Interviewer: The binder covers a hydrophobic patch of helix and strand, edged with charged residues, on a BLUF domain-containing protein.

The target sequence is: MPRAGGRGESMHRICYMSRAALSGEVDLDGILTVSRLRNGTDGITGLLLADGTRYLQALEGEADAVRACYARIAQDDRHCDIVTVADEAIAQRQFGTWSMDYRDPGLVSRDDYKAQTSLNVAGVTDMWLRAMFVGFAVLSR

The starting minibinder, 72 residues long, is: MKEKTIEEEYEELGEDVKEFLKLLEKVLLELLNDPNKKISKESVKNFIKMISVQGGMVFERFKEIREKEEKQ

Computed backbone of the complex, before any changes:
């Protein structure tokens, strides 16, 4: 069943950046769990980048699901200083189509991290958002 | 893996900042070449967000290097 004829053309995007709260270390498992993104049950896709002390994430999906996901993320004590980078209706997903992708520079080489991030955002039409995510990858430690 | 010297850490940060500045240049040139020739409120807000986010990352990396330097 296509979802395109849904209620209010309800595809939505939220992007945010935040800082790890306690240890100064990011916790990808925690963020993926609280957002319900590890299992993909809410139909949310996108990209989660982490560096040693910060997260940058794009969430795309049905508007109510994205907002609920973001609310859960915003209440999570494992991070703080949340800055909304984008919050907007969209015509279609641009950060990916079927799961939350994530990147951590400790898991792959820096060159691979940057290259994979660039590929993940190549379909994003907003140049500012592309630059934000690529810049995050470039500046990650 | 070899431990990086403080000088190598500053050099690496400098190269990463240069790469970031090239990305920023590309975005700014797109804005400046807009056939409508207007700087919108949205463009100003986007610029401020990008500088705030990415500037914060650069600042934190600089602080870390400086802290290591001070312990030597």
């Amino acid at each position: 069943m296509p979802r395109a004829g849904g209620r209010g053309e309800s595809m939505h995007r939220i992007c945010y950046m935040s800082r790890a709260a306690l240890s100064g270390e990011v916790d990808l498992d925690g963020i993926l769990t609280v957002s319900r993104l590890r299992n993909g049950t809410d139909g949310i896709t996108g990209l989660l980048l982490a560096d040693g002390t910060r997260y940058l994430q794009a969430l795309e999906g049905e508007a109510d699901a994205v907002r609920a996901c973001y609310a859960r993320i915003a209440q999570d004590d494992r991070h703080c200083d949340i800055v909304t980078v984008a919050d907007e209706a969209i015509a279609q997903r641009q950060f990916g189509t079927w799961s939350m992708d994530y990147r951590d520079p400790g898991l792959v080489s820096r060159d691979d991290y940057k290259a994979q991030t660039s590929l993940n955002v190549a379909g994003v039409t907003d140049m500012w958002l592309r630059a934000m995510f690529v810049g995050f990858a470039v500046l990650s430690r | 893996m070899k431990e990086k010297t403080i000088e190598e850490e500053y050099e690496e940060l400098g190269e990463d900042v240069k790469e970031f500045l090239k990305l920023l240049e590309k975005v700014l040139l797109e804005l400046l070449n807009d056939p409508n020739k207007k700087i919108s409120k949205e463009s100003v807000k986007n610029f401020i967000k990008m500088i705030s986010v990415q500037g914060g990352m650069v600042f934190e990396r600089f602080k870390e290097i400086r802290e290591k330097e001070e312990k030597q």

How do they meet?

Designer: Two binder helices lie against the target's stretch from M127 to L139, and the second also reaches its strands. All structures and outcomes here are computed from modelled interfaces, not measured.

Interviewer: The first step changes the binder's M to H at position 1 and E to D at position 60. What happens?

Designer: M1, in a loop, has no stable contact, while E60 on the second helix forms a salt bridge with target R19. The pair scores above the start and becomes the baseline. H1 stays free, but D60 bridges both target R19 and R54, which probably explains the gain.

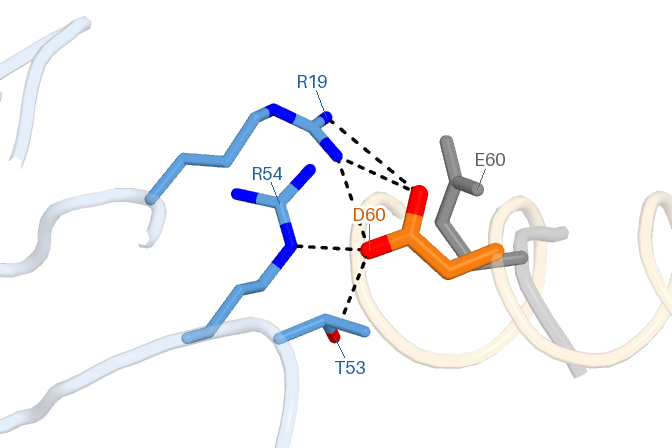
E to D at position 60 near target R19 and R54, with the old side chain gray, the new orange and target residues blue. Dashes in these pictures mark polar contacts in a single prediction; the discussion ignores those that don't recur across predictions.

Interviewer: What about F to R at position 47, M to L at 57 and R to K at 61?

Designer: F47 touches target W128, M57 covers F136 and L139, and R61 meets R141 and the L139 backbone. This scores far below the baseline. No reliable pose emerges; putting a charge against the hydrophobic patch is one possible cause.

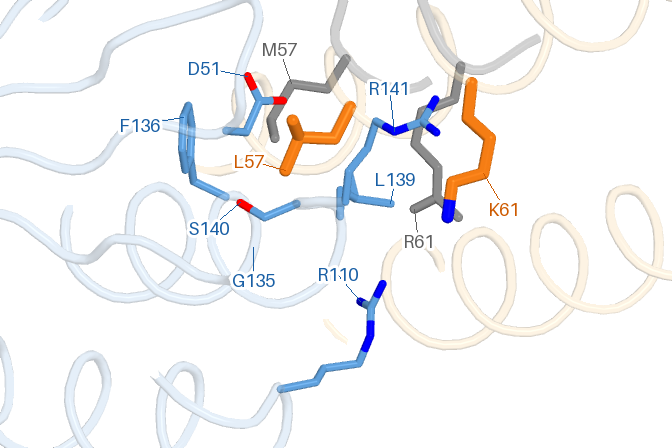
M to L at position 57 and R to K at 61, overlaid on the earlier pose near target F136, L139 and R141.

Interviewer: And N to F at position 46, K to Y at 49 and E to V at 64?

Designer: N46 touches target W128, K49 hydrogen-bonds to the V85 backbone, and E64 pairs with R141. These substitutions are expected to hurt. The rings add packing on target L129 and V83, apparently too little to repay the lost hydrogen bond and salt bridge.

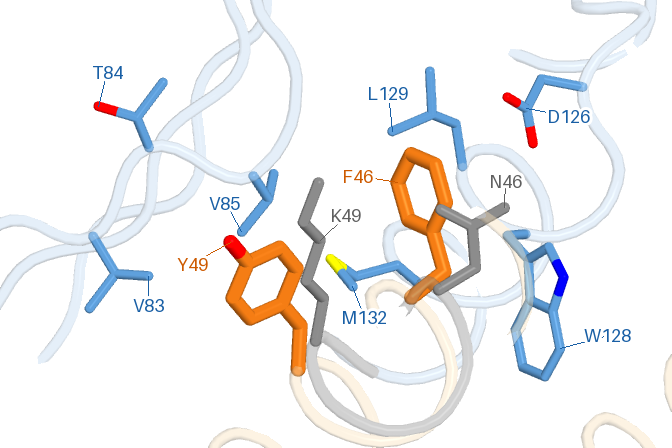
K to Y at position 49 and N to F at 46, near target V83, V85, W128 and L129.

Interviewer: On the first helix, E to R at position 19, F to Y at 20 and E to N at 30?

Designer: E19 pairs with target K114, F20 rests on L139, and E30 on M127. The result is a poorer predicted binder. Y20 and N30 keep their partners, so suspicion falls on R19, whose reversed charge removes the salt bridge.

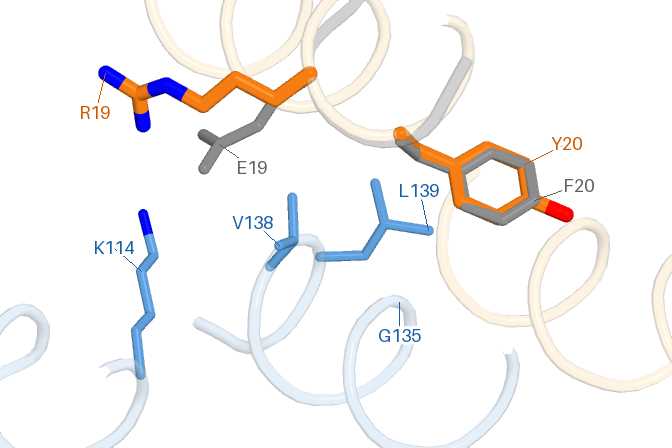
F to Y at position 20 and E to R at 19, near target K114, V138 and L139.

Interviewer: How about L to A at position 31 and E to D at 64?

Designer: L31 leans on target M127, and E64 bridges to R141. The variant scores far below the baseline. Its placement is uncertain, though alanine may remove packing that supports the helices or the interface.

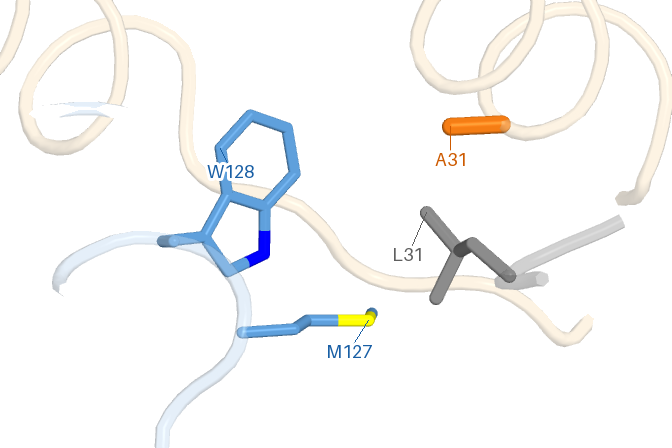
L to A at position 31, overlaid on the earlier pose near target M127 and W128.

Interviewer: L to I at position 23, with Q to L at 54?

Designer: L23 touches target V134; Q54 lies on G135 and L139 and hydrogen-bonds to the M132 backbone. Predicted binding is about unchanged, so the baseline stays. I23 adds target A131 and L54 adds F136, perhaps offsetting the lost hydrogen bond.

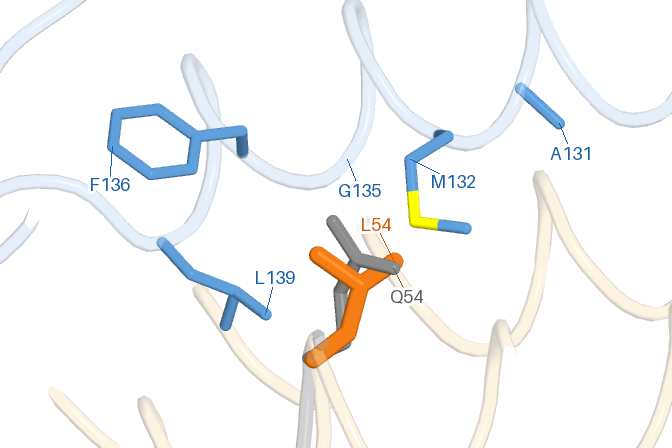
Q to L at position 54, near target M132, G135, F136 and L139.

Interviewer: What comes of G to D at position 56, M to V at 57 and D to W at 60?

Designer: G56 grazes target R54, M57 covers F136 and L139, and D60 bridges R19 and R54. This step is expected to hurt. D56 finds no partner, V57 touches only target R54, and W60 rests on R19. Losing both the salt bridges and hydrophobic packing is the likely cost.

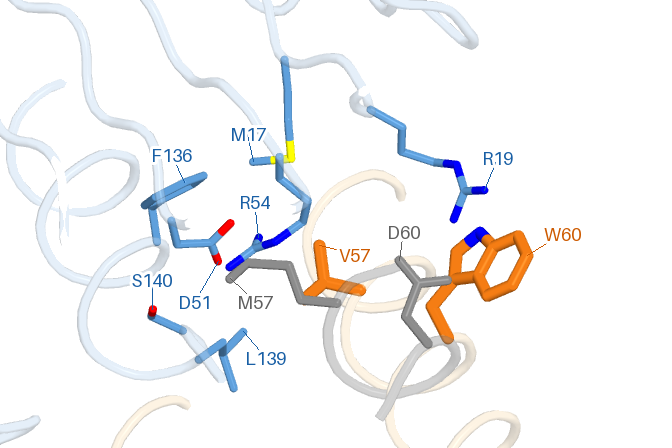
M to V at position 57 and D to W at 60, near target R19, R54, F136 and L139.

Interviewer: And D to Y at position 16, V to W at 27 and K to I at 49?

Designer: D16 pairs with target R110, V27 touches M127 and W128, and K49 bonds to the V85 backbone. This is a much poorer predicted binder. The pose shifts: Y16 lands on target G135 and L139, while binder E19 and F20 lose their contacts. The larger rings may not fit the original arrangement.

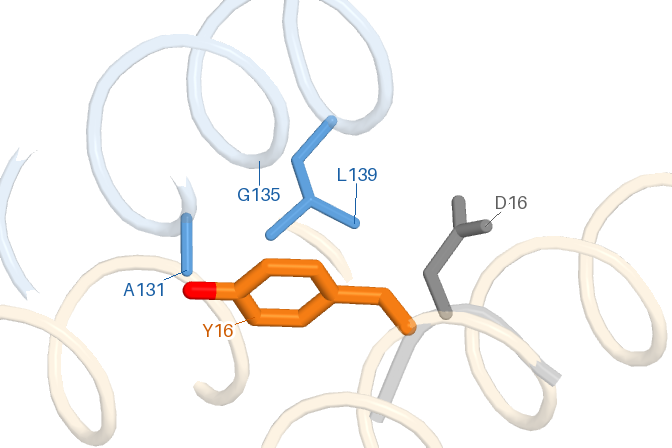
D to Y at position 16 near target G135 and L139, with the old binder overlaid on the new pose.

Interviewer: M to Q at position 50 and G to S at 56?

Designer: M50 sits against target W128 and A131, while G56 brushes R54. Together they are expected to hurt greatly. There is no dependable pose to inspect, but a polar amide plausibly suits that hydrophobic surface less than methionine.

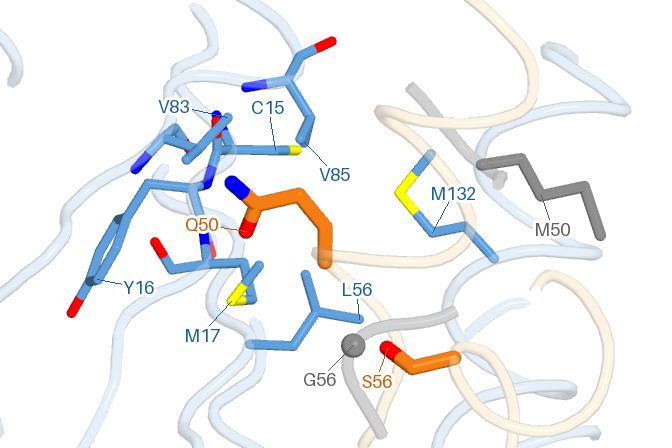
M to Q at position 50 and G to S at 56, overlaid on the earlier pose near target M17, V85 and M132.

Interviewer: What about L to A at position 31 with V to A at 53?

Designer: L31 touches target M127, and V53 meets M17 and M132. This scores far below the baseline, with no trustworthy pose. Both steps containing A31 fare alike, which implicates it, although neither isolates it.

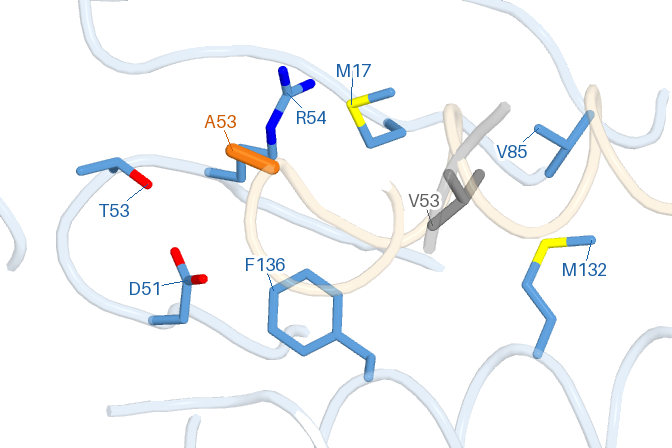
V to A at position 53, overlaid on the earlier pose near target M17, V85 and M132.

Interviewer: S to K at position 43, Q to L at 54 and E to D at 64?

Designer: S43 skims target W128, Q54 bonds to the M132 backbone, and E64 pairs with R141. This is a better predicted binder, and all three enter the baseline. K43 has no steady partner, L54 nestles among target M132, G135, F136 and L139, and D64 keeps the salt bridge. Binder N46 also gains a hydrogen bond to target E88. Leucine's packing may contribute, but it brought no net gain alongside I23, so the credit is unresolved.

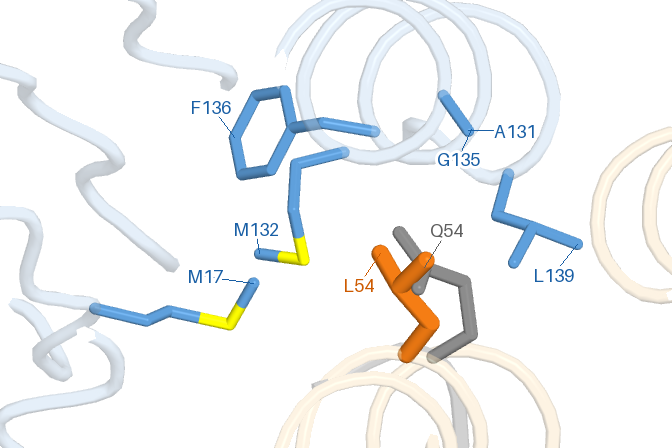
Q to L at position 54, near target M17, M132, F136 and L139.

Interviewer: From there, E to V at position 30 and L to W at 54?

Designer: E30 touches target M127, and L54 occupies the site just described. The pair scores below the new baseline. V30 keeps its contact, but W54 trades target G135 and F136 for W128, and binder N46 loses its hydrogen bonds. Tryptophan may be too bulky here.

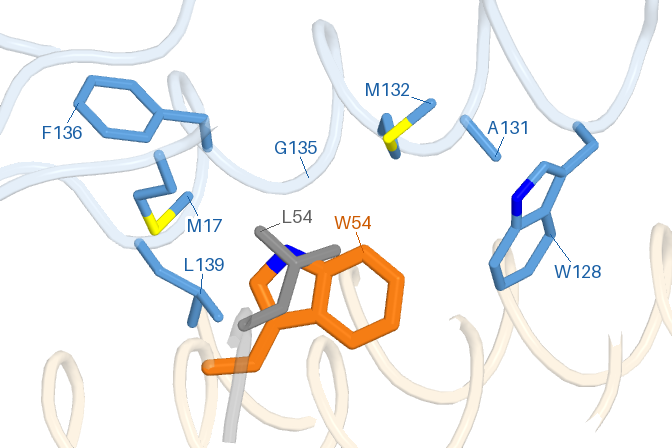
L to W at position 54, near target W128, M132, G135 and F136.

Interviewer: How about K to Q at position 26, M to A at 50 and R to K at 61?

Designer: K26 touches target M127, M50 spans W128, A131 and M132, and R61 bonds to the V138 backbone. The combination is expected to hurt. Q26 loosens its contact, A50 loses target W128 and A131, and K61 loses the hydrogen bond. As with glutamine, the result suggests position 50 needs hydrophobic bulk.

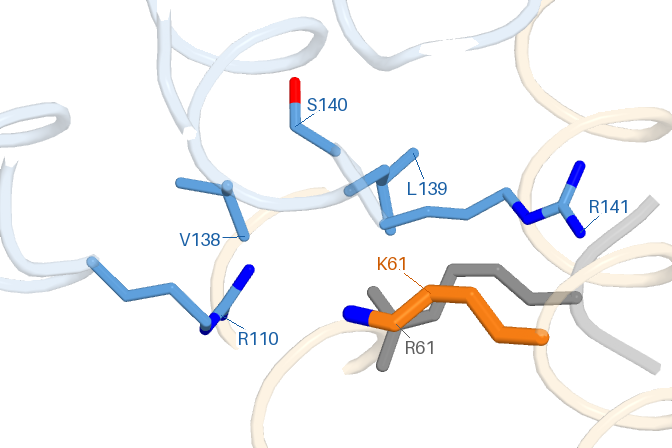
R to K at position 61, near target R110, V138 and L139.

Interviewer: L to F at position 23 and D to P at 64?

Designer: L23 rests on target V134, and D64 pairs with R141. That gives a poorer predicted binder. F23 adds target A131, but proline forfeits the salt bridge and may disturb the second helix.

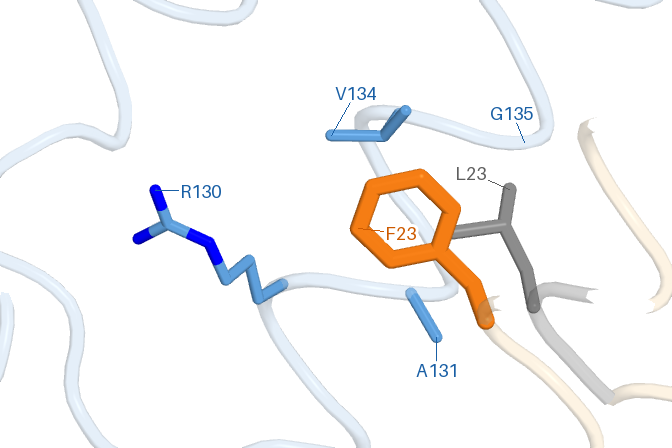
L to F at position 23, near target A131 and V134.

Interviewer: And E to R at position 19 with K to R at 49?

Designer: E19 pairs with target K114, while K49 touches V85 and bonds to the T84 backbone. This scores below the baseline. R49 preserves those contacts, whereas R19 again loses the salt bridge, strengthening the case for an acid there.

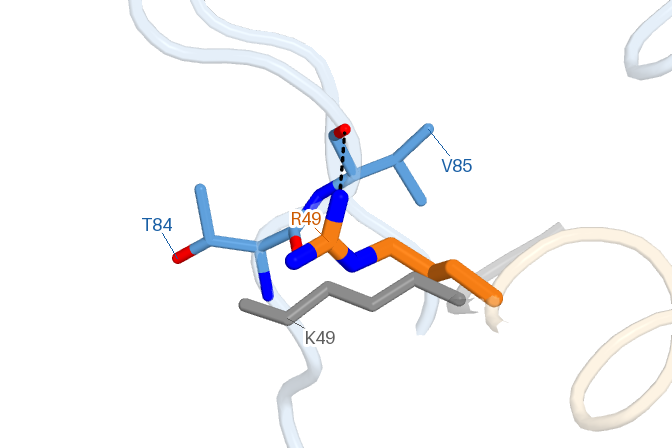
K to R at position 49, near target T84 and V85.

Interviewer: What of F to L at position 20, N to F at 46 and D to S at 60?

Designer: F20 touches target L139, N46 bonds to E88 and W128, and D60 bridges R19 and R54. These are expected to hurt. L20 makes only glancing contact, F46 packs broadly, including on target V85 and L129, and S60 bonds to R141. The new packing apparently cannot replace the lost interactions.

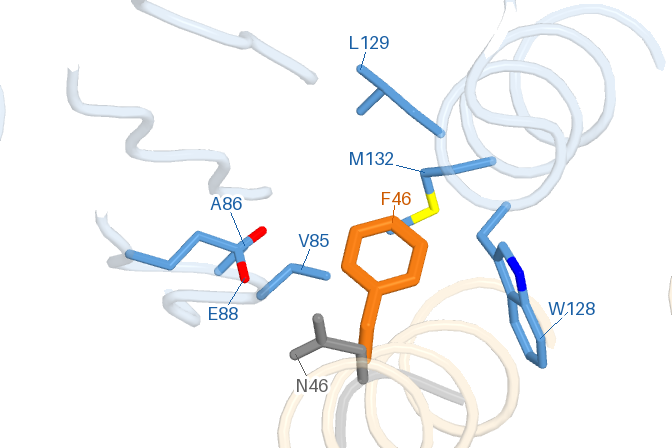
N to F at position 46, near target V85, E88, W128 and L129.

Interviewer: L to S at position 23, N to Y at 46 and G to D at 56?

Designer: L23 touches target V134, N46 bonds to E88 and W128, and G56's backbone bonds to R54. The variant is a poorer predicted binder. S23 loses contact, Y46 turns to target V85, A86 and D87, and D56 merely grazes R54. Any of these could contribute.

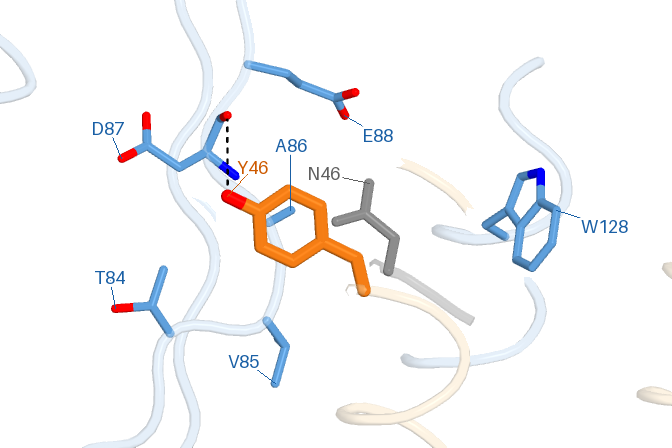
N to Y at position 46, near target V85, A86, D87 and E88.

Interviewer: Which design comes out best overall?

Designer: The one carrying H1, K43, L54, D60 and D64. It scores far above the start, and its interface is confidently predicted.

Its sequence is: HKEKTIEEEYEELGEDVKEFLKLLEKVLLELLNDPNKKISKEKVKNFIKMISVLGGMVFDRFKDIREKEEKQ

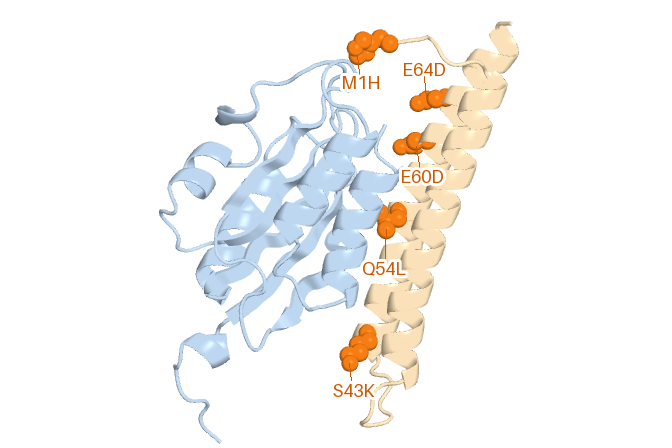
The final complex, with the target pale blue, the binder pale orange and substituted side chains as orange spheres.

Interviewer: So what does this target want from a binder?

Designer: The predictions favor a hydrophobic center, with binder M50, V53, L54 and M57 over target M17, W128, M132, F136 and L139, and binder F20, L23 and V27 alongside. At the rim they favor acids facing the target's basic residues: position 16 for R110, 19 for K114, 60 for R19 and R54, and 64 for R141. Binder N46, K49, G56 and R61 supply hydrogen bonds.

Because substitutions come in groups, the cautions are inferences. The predictions argue against removing or reversing those acids, shrinking positions 31, 50, 53 or 57, making the center more polar, and placing large rings at 16, 27, 46 or 54.